Student: The site features a helical arginine, right beside a glutamate, on a DUF2790 domain-containing protein from bacteria. The binder is an antibody Fv.

The target sequence is: MNVSKYLVAFVLLGGASFAQAKVSVEKLNEKYQNESTVTMREYAASTGKPAPLIRDYAYGMKIDVAKLVHTTKDISTCGNFKKIMSYEDSQGTLHSVRYTMQGQCVNQR

The starting design is: VH: EVQLVESGGGLVQPGGSLRLSCAASGFIFRKSIMHWVRQAPGKGLEWVASIQIPSGYTYYADSVKGRFTISADTSKNTAYLQMNSLRAEDTAVYYCAREENGINLAYWGQGTLVTVSS VL: DIQMTQSPSSLSASVGDRVTITCRASQSILEQLAWYQQKPGKAPKLLIYSTSILQSGVPSRFSGSRSGTDFTLTISSLQPEDFATYYCQQSGNLPLTFGQGTKVEIK

Modelled complex:
Amino acid sequence: MNVSKYLVAFVLLGGASFAQAKVSVEKLNEKYQNESTVTMREYAASTGKPAPLIRDYAYGMKIDVAKLVHTTKDISTCGNFKKIMSYEDSQGTLHSVRYTMQGQCVNQR
Amino acid sequence: EVQLVESGGGLVQPGGSLRLSCAASGFIFRKSIMHWVRQAPGKGLEWVASIQIPSGYTYYADSVKGRFTISADTSKNTAYLQMNSLRAEDTAVYYCAREENGINLAYWGQGTLVTVSS
Amino acid sequence: DIQMTQSPSSLSASVGDRVTITCRASQSILEQLAWYQQKPGKAPKLLIYSTSILQSGVPSRFSGSRSGTDFTLTISSLQPEDFATYYCQQSGNLPLTFGQGTKVEIK
Repeated sequence: MNVSKYLVAFVLLGGASFAQAKVSVEKLNEKYQNESTVTMREYAASTGKPAPLIRDYAYGMKIDVAKLVHTTKDISTCGNFKKIMSYEDSQGTLHSVRYTMQGQCVNQR
Repeated sequence: EVQLVESGGGLVQPGGSLRLSCAASGFIFRKSIMHWVRQAPGKGLEWVASIQIPSGYTYYADSVKGRFTISADTSKNTAYLQMNSLRAEDTAVYYCAREENGINLAYWGQGTLVTVSS
Repeated sequence: DIQMTQSPSSLSASVGDRVTITCRASQSILEQLAWYQQKPGKAPKLLIYSTSILQSGVPSRFSGSRSGTDFTLTISSLQPEDFATYYCQQSGNLPLTFGQGTKVEIK
């Protein structure tokens, strides 16, 4: 079994895989955001409420979560990814808030 | 290859009815979100209606709500727009379109002309 | 409802020119904006979605950018096949709303 041949291939594929993983995160961010949009259109229709626009989280934004409705999936990545939390506030109004999360790198503690 | 083919347009009197069809191929129709968008002669684009086929939820522009009904038949891979109580301002080319990557209309049919005239 | 204000309504340009078209949303829609090209007698064609992502098969001379609620479509070097009407569309919420269009004509 030639281990050095496989180790060289892993190193080269690792570099290409890292670049492809970054592109995949952007695609998954879009995919999950789109899924959130569709889910919240359905939920809003089923409850007779206006569908929420997605807003970026900003410091000082009022976050009143009375009922969590939906969250997007985490993305397995070394860097940052987007997450969207959708909820009803205490007045029953629907909200969707997008924020950045830091993923875990393979070599990170 | 994604294809959308509209049919059923024509000349109709005010107060009349017409049903448009959108025959679809080249994608998984039962998992799709379909839209109707219209364009009056020489004018811009106006969204009319949407159907989320998996769930059956439908949505309408205020200008057509109560008069138009969007539907889908997954056994025929066809979306429909039933138009009742037609008015002169409904005169337009009607396009069906398939949503992809959010509310983005990636694929369009060729359009079918509806003329509402006395 | 989210209103889209598109400008200019028309412009004249020559082959090789850099062309910019702008669209403003009445509310924040983040990056959720698409651009369409329409030629006479044809259906609209999606060029760009999510502000800056080119639809498959769209030439790289097309690009999109955003500053807040202001969005820009740029054609870096206008080609003969680019003479058409362009529409923006907000994709954040229903009802879908379009800009009124920009007609790009031969000078």

How does it sit on the target?

Tutor: The structures and outcomes here all come from computation, not measurement. Numbering runs sequentially along each chain; H: and L: mark the antibody's heavy and light chains, and unprefixed residues are the target's. That arginine, Arg41, lies among H:Tyr59, H:Glu99, H:Ile103 and L:Leu94. The heavy chain covers the helical stretch from Asn34 to Ser46, while the light chain reaches Glu30, Gln33, the loop around Leu53, and Arg98 on a strand. We compare each mutant with the best design so far, the reference.

Student: Where does L:Leu30Met + L:Gln32Trp land relative to the starting reference?

Tutor: Far below it in predicted binding. In CDR-L1, L:Leu30 packs against Ile54 and Asp56, and L:Gln32 grazes Gln33, Thr37 and Ile54. The mutant has no reliable pose, so crowding by the tryptophan is only a guess.

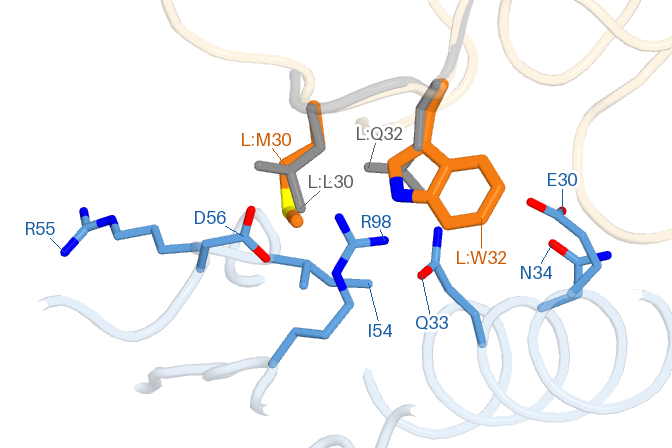
L:Leu30Met + L:Gln32Trp overlaid on the reference pose near Gln33, Ile54 and Asp56, with old side chains gray, new ones orange and target residues blue. Each close-up shows one of several predicted models, with close polar atoms joined by dashes; only those that persist from model to model count as bonds in the text.

Student: Assume H:Gln52His + L:Tyr49Lys is introduced. Is binding predicted to drop?

Tutor: No, it's predicted to rise, and this becomes the reference. In CDR-H2, histidine keeps the glutamine's hydrogen bond to Glu42 and adds packing against it, while H:Tyr59 gains contacts with Glu42 and Ala45. The framework lysine brings a positive charge near Glu30, which the tyrosine never steadily touches. Either edit could be helping.

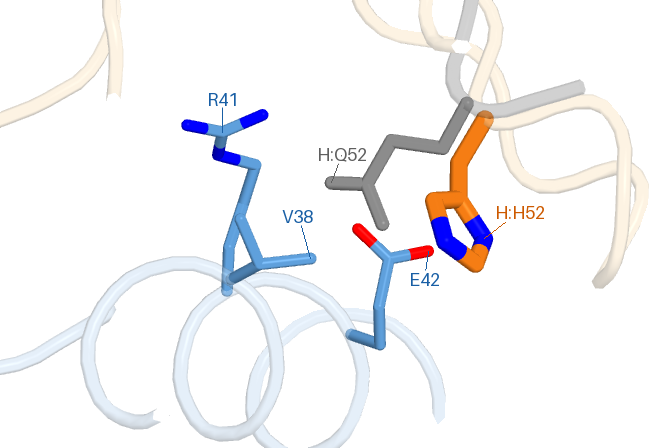
H:Gln52His beside Val38, Arg41 and Glu42.

Student: Does L:Glu31Trp + L:Ser50Asp retain less affinity than the reference?

Tutor: Yes, far less is predicted, and no dependable pose emerges. L:Glu31 hydrogen-bonds to Gln33 and forms a salt bridge with Arg98, which tryptophan cannot reproduce. In CDR-L2, L:Ser50 hydrogen-bonds to Glu30, and an aspartate there would probably be repelled.

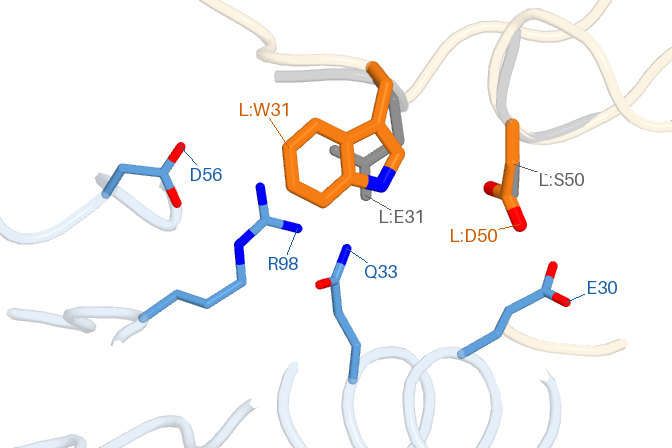
L:Glu31Trp + L:Ser50Asp on the reference pose, near Glu30, Gln33 and Arg98.

Student: Assess whether H:Tyr59Val + L:Leu30Thr damages binding.

Tutor: It does; predicted binding suffers badly. Valine loses the tyrosine's contacts with Arg41, Glu42 and Ala45, and neighboring H:Ser55 and H:Tyr57 lose their hold on Glu42. Threonine gives up Asp56 but keeps Ile54, packs against Arg98 and hydrogen-bonds to Gln33. I suspect the loosened CDR-H2 matters more.

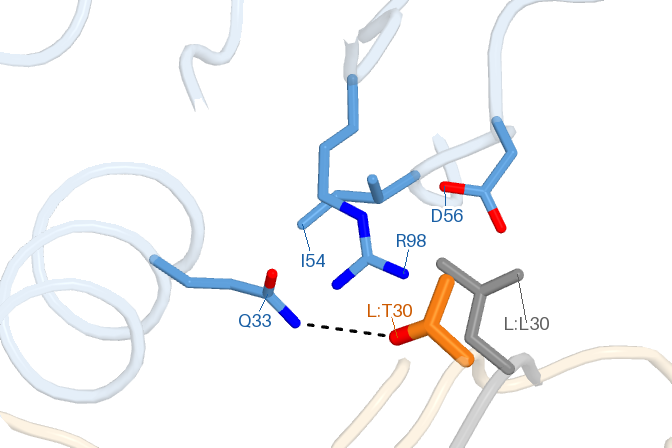
L:Leu30Thr among Gln33, Ile54, Asp56 and Arg98.

Student: Does L:Gln27Val + L:Glu31Asp + L:Ser50Arg represent an improvement?

Tutor: No, a predicted regression. Valine skims Leu53 as the glutamine does, and aspartate preserves the bonds to Gln33 and Arg98. Arginine trades the serine's hydrogen bond to Glu30 for packing, without forming a salt bridge. That trade may contribute, as may the loss of the bond between H:Ser55 and Glu42.

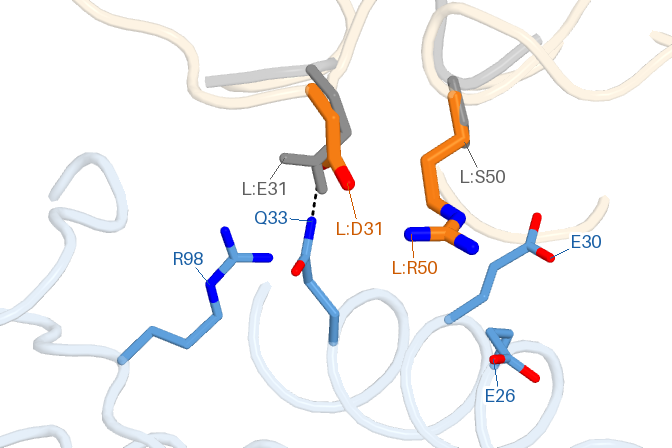
L:Ser50Arg + L:Glu31Asp near Glu30, Gln33 and Arg98.

Student: Where does H:Tyr59Ile + H:Asn101Ile + L:Ile53Arg land?

Tutor: Far below the reference, by prediction. In CDR-H3, H:Ile101 keeps the backbone hydrogen bond to Asn34 and adds packing on Lys31, and L:Arg53 turns a glancing contact with Glu30 into a salt bridge. But H:Ile59, like the valine, has no steady contact. Both results suggest that branched aliphatic side chains lack the tyrosine's reach here.

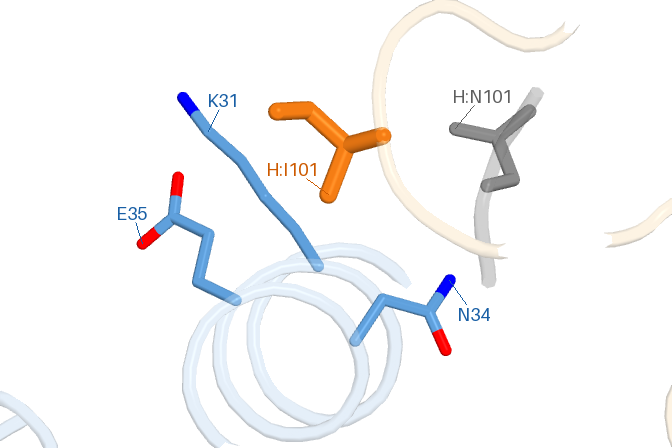
H:Asn101Ile beside Lys31, Asn34 and Glu35.

Student: Suppose we introduce H:Tyr57Gln + H:Asn101Gln + L:Glu31Leu. Should binding drop?

Tutor: Yes, it's predicted to drop steeply, with no trustworthy pose. The edits remove the H:Tyr57 ring from Glu42, Ala45 and Ser46, lengthen the residue whose backbone binds Asn34, and take away the charge paired with Arg98. Their shares in the loss can't be separated.

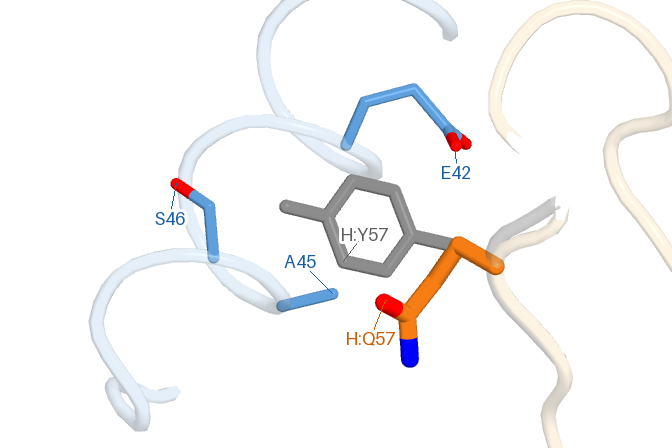
H:Tyr57Gln on the reference pose, near Glu42, Ala45 and Ser46.

Student: Does H:Tyr57Ile + L:Leu94Pro retain less affinity?

Tutor: Yes, it's predicted to retain less. Isoleucine still packs against Glu42 but misses Ala45 and Ser46. In CDR-L3, proline keeps the leucine's packing on Arg41, and L:Gly92 gains a backbone bond to that arginine, though L:Asn93 slips off Leu53. Reduced coverage of the helix is a plausible cost.

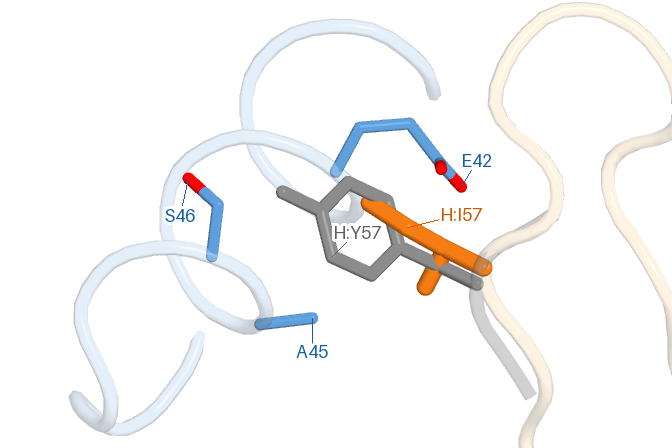
H:Tyr57Ile beside Glu42, Ala45 and Ser46.

Student: Assess whether L:Gln32Thr + L:Lys49Arg harms binding.

Tutor: It doesn't; predicted binding is about stable, and the reference stays. Arginine packs against Glu30 and forms a salt bridge where lysine only brushes it. Threonine keeps a faint contact with Gln33 but loses those with Thr37 and Ile54. The effects may cancel, or both may be small.

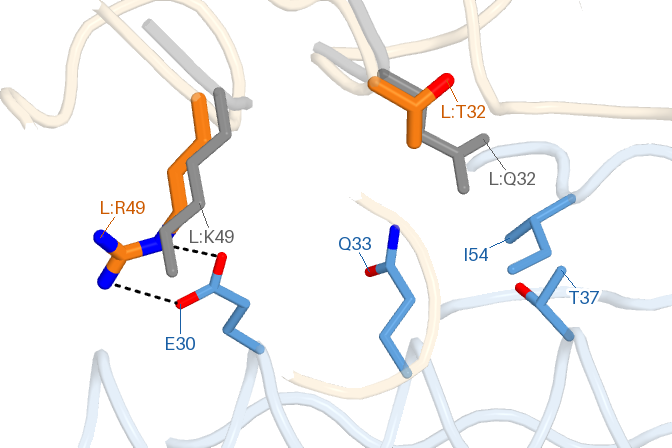
L:Lys49Arg + L:Gln32Thr near Glu30, Gln33, Thr37 and Ile54.

Student: Is H:Gly102Leu + L:Ser28Ala + L:Lys49Arg an improvement?

Tutor: Yes, a predicted improvement, and all three edits enter the reference. Glycine hardly touches Asn34, whereas leucine packs against both Asn34 and Glu35. Arginine again pairs with Glu30, and alanine, like serine, just grazes Leu53. The gain comes although H:Glu99 loses its salt bridge with Arg41 and H:Tyr59 lets go of Glu42 and Ala45. Leucine filling spare room is an appealing explanation, but no mutant isolates it.

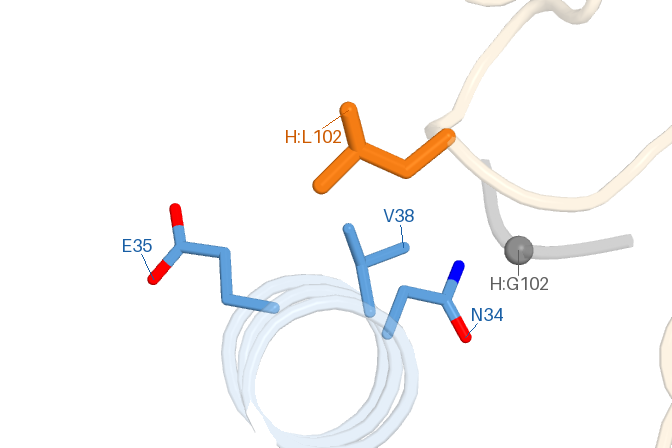
H:Gly102Leu beside Asn34, Glu35 and Val38.

Student: Where does H:Tyr57Ser + L:Ala28Met land against this reference?

Tutor: Far below it in the prediction. Serine offers a hydrogen bond to Glu42 in place of the ring's broad packing, while H:His52 loses its own bond to Glu42 and H:Tyr59 leaves Arg41. Methionine still scarcely meets Leu53. The ring may therefore help seat the whole of CDR-H2.

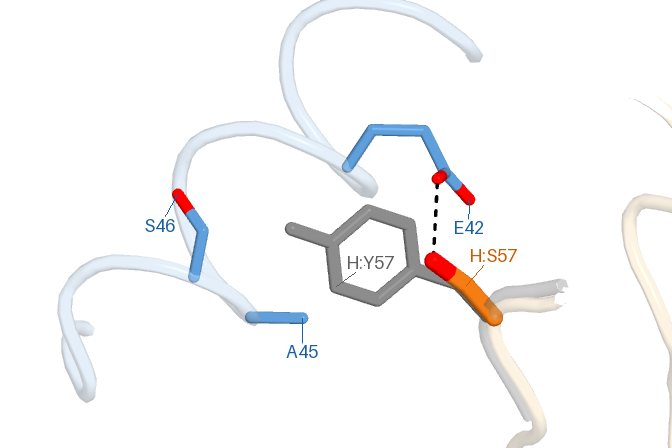
H:Tyr57Ser beside Glu42, Ala45 and Ser46.

Student: Assume H:Ile33Gly + L:Arg49Thr + L:Ile53Thr goes in. Is binding predicted to fall?

Tutor: Yes, sharply. In CDR-H1, glycine abandons the isoleucine's hydrophobic contact with Val38. L:Thr49 is short and neutral, so the salt bridge with Glu30 disappears, and L:Thr53 loses even a faint touch there. Weakening two separate patches probably adds up.

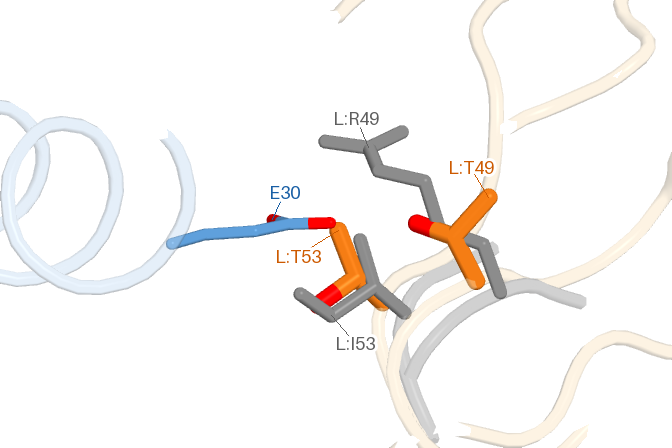
L:Arg49Thr + L:Ile53Thr near Glu30.

Student: Does H:Asn101Tyr + H:Leu102Asn + L:Gln32Lys keep less affinity?

Tutor: Yes, much less is expected. Tyrosine packs against Glu30 but loses the backbone bond to Asn34. H:Asn102 bonds to Asn34 and Thr37 but gives up Glu35, and H:Ile103 comes off Asn34. Lysine stays as peripheral as the glutamine. The new polar contacts, even with H:Glu99 rejoining Arg41, apparently don't repay the disturbed CDR-H3 packing.

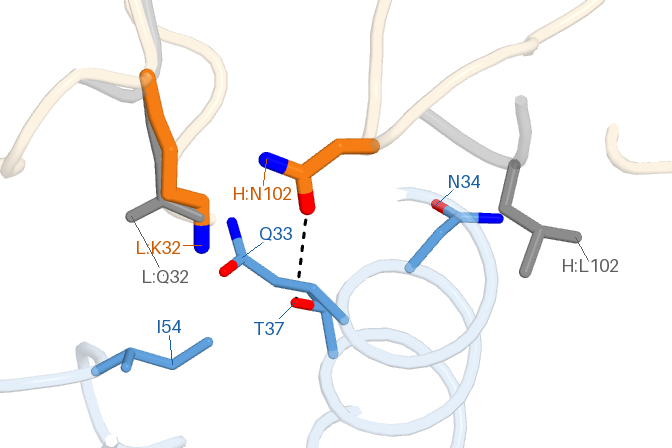
H:Leu102Asn + L:Gln32Lys near Gln33, Asn34 and Thr37, with the old binder laid onto the new pose.

Student: Assess whether H:Tyr57His + H:Leu102His + L:Leu94Glu damages binding.

Tutor: It does; predicted binding suffers heavily, and the pose is too uncertain to read. More polar side chains replace three packing residues, facing Glu42 to Ser46, Asn34 and Glu35, and Arg41 respectively. Glutamate might seem a natural partner for Arg41, but nothing here shows that pair forming.

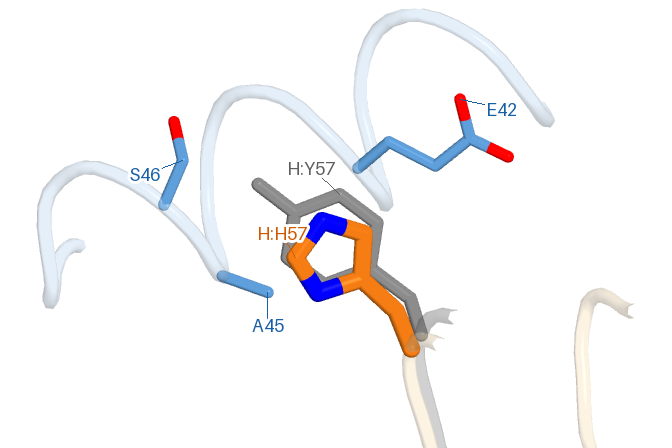
H:Tyr57His on the reference pose, near Glu42, Ala45 and Ser46.

Student: Does H:Asn101Gln + L:Leu96Tyr improve binding?

Tutor: No, it's a large predicted regression. Glutamine keeps the backbone bond to Asn34. In CDR-L3, tyrosine hydrogen-bonds to Arg41, which leucine hardly reaches, but L:Ser91 loses its backbone bond to Arg41 and L:Gln27 its packing on Leu53. The ring may displace the arginine, though these contacts don't fully explain so large a fall.

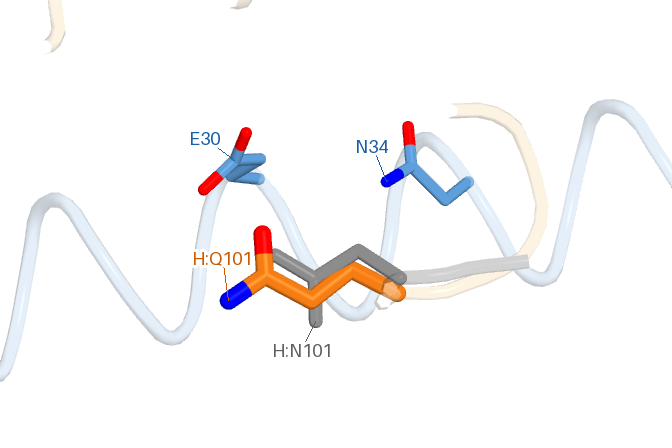
H:Asn101Gln near Glu30 and Asn34.

Student: Where does H:Tyr57Asp + H:Ile103Thr + L:Arg49Asn land?

Tutor: Far below the reference in predicted binding, without a credible pose. Aspartate would put negative charge beside Glu42 where a ring packs, threonine offers less hydrophobic surface to Asn34 and Thr37, and asparagine cannot form a salt bridge with Glu30. Any of these could hurt.

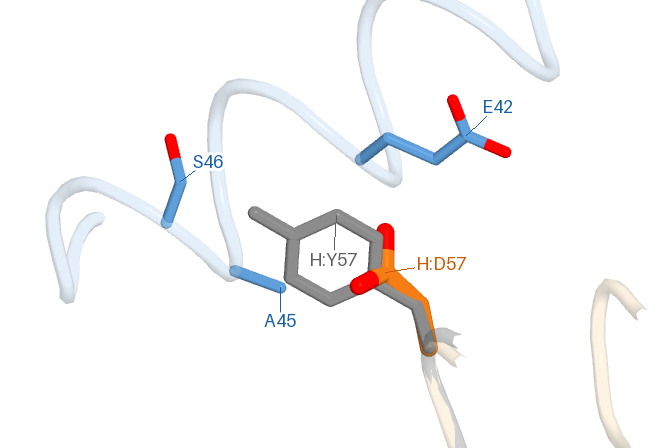
H:Tyr57Asp on the reference pose, near Glu42, Ala45 and Ser46.

Student: Assume H:Ile103Phe + L:Gln32Phe is introduced. Is binding predicted to drop?

Tutor: Yes, a long way, and the mutant cannot be placed with confidence. H:Ile103 packs against Asn34 and Thr37, and L:Gln32 also borders Thr37, so two rings may overfill that space.

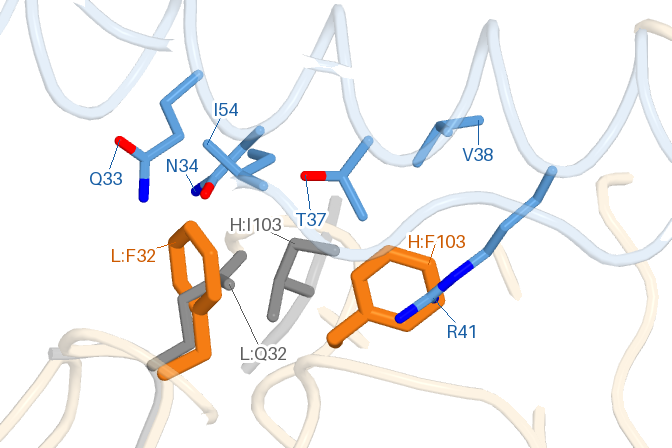
H:Ile103Phe + L:Gln32Phe on the reference pose, near Gln33, Asn34, Thr37 and Arg41.

Student: Which design comes out best overall?

Tutor: The one carrying H:Gln52His + H:Gly102Leu + L:Ser28Ala + L:Tyr49Arg. Its modelled interface is confident and its predicted binding is far better than the start's, though whether it really binds is unknown.

Its sequence is: VH: EVQLVESGGGLVQPGGSLRLSCAASGFIFRKSIMHWVRQAPGKGLEWVASIHIPSGYTYYADSVKGRFTISADTSKNTAYLQMNSLRAEDTAVYYCAREENLINLAYWGQGTLVTVSS VL: DIQMTQSPSSLSASVGDRVTITCRASQAILEQLAWYQQKPGKAPKLLIRSTSILQSGVPSRFSGSRSGTDFTLTISSLQPEDFATYYCQQSGNLPLTFGQGTKVEIK

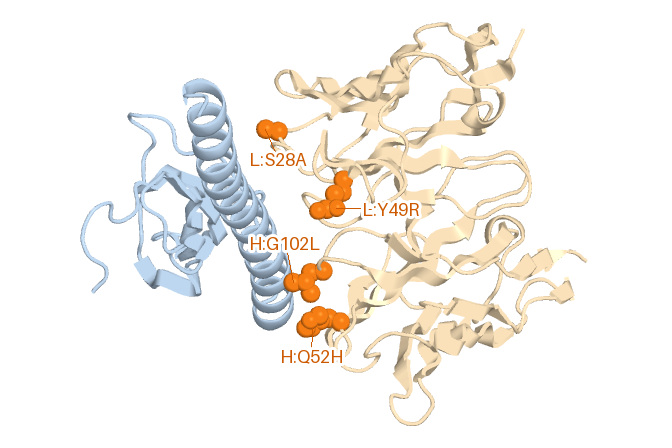
The whole final complex, with the target pale blue, the binder pale orange and side chains that differ from the start as orange spheres.

Student: So what does this target want from a binder?

Tutor: The predictions favor close packing along the helix, with complementary charges to one side. Around Arg41 to Ser46, they favor tyrosines at H:57 and H:59, with H:His52 and H:Ser55 hydrogen-bonding to Glu42. Aliphatic side chains suit H:33 against Val38, H:102 and H:103 around Asn34, and L:30 against Ile54, while H:Asn101 holds Asn34 through a backbone bond. Glu30 is best met by a long positive side chain at L:49 and a small hydroxyl at L:50, and Arg98 by an acid at L:31. Arg41 also rests against L:Leu94 and bonds to the L:Ser91 backbone.

The predictions argue against replacing either CDR-H2 tyrosine, putting large rings at L:32, L:96 or H:103, placing acids beside Glu30 or Glu42, and trading packing for an extra hydrogen bond. Since every mutant combines edits, each of these preferences remains an inference.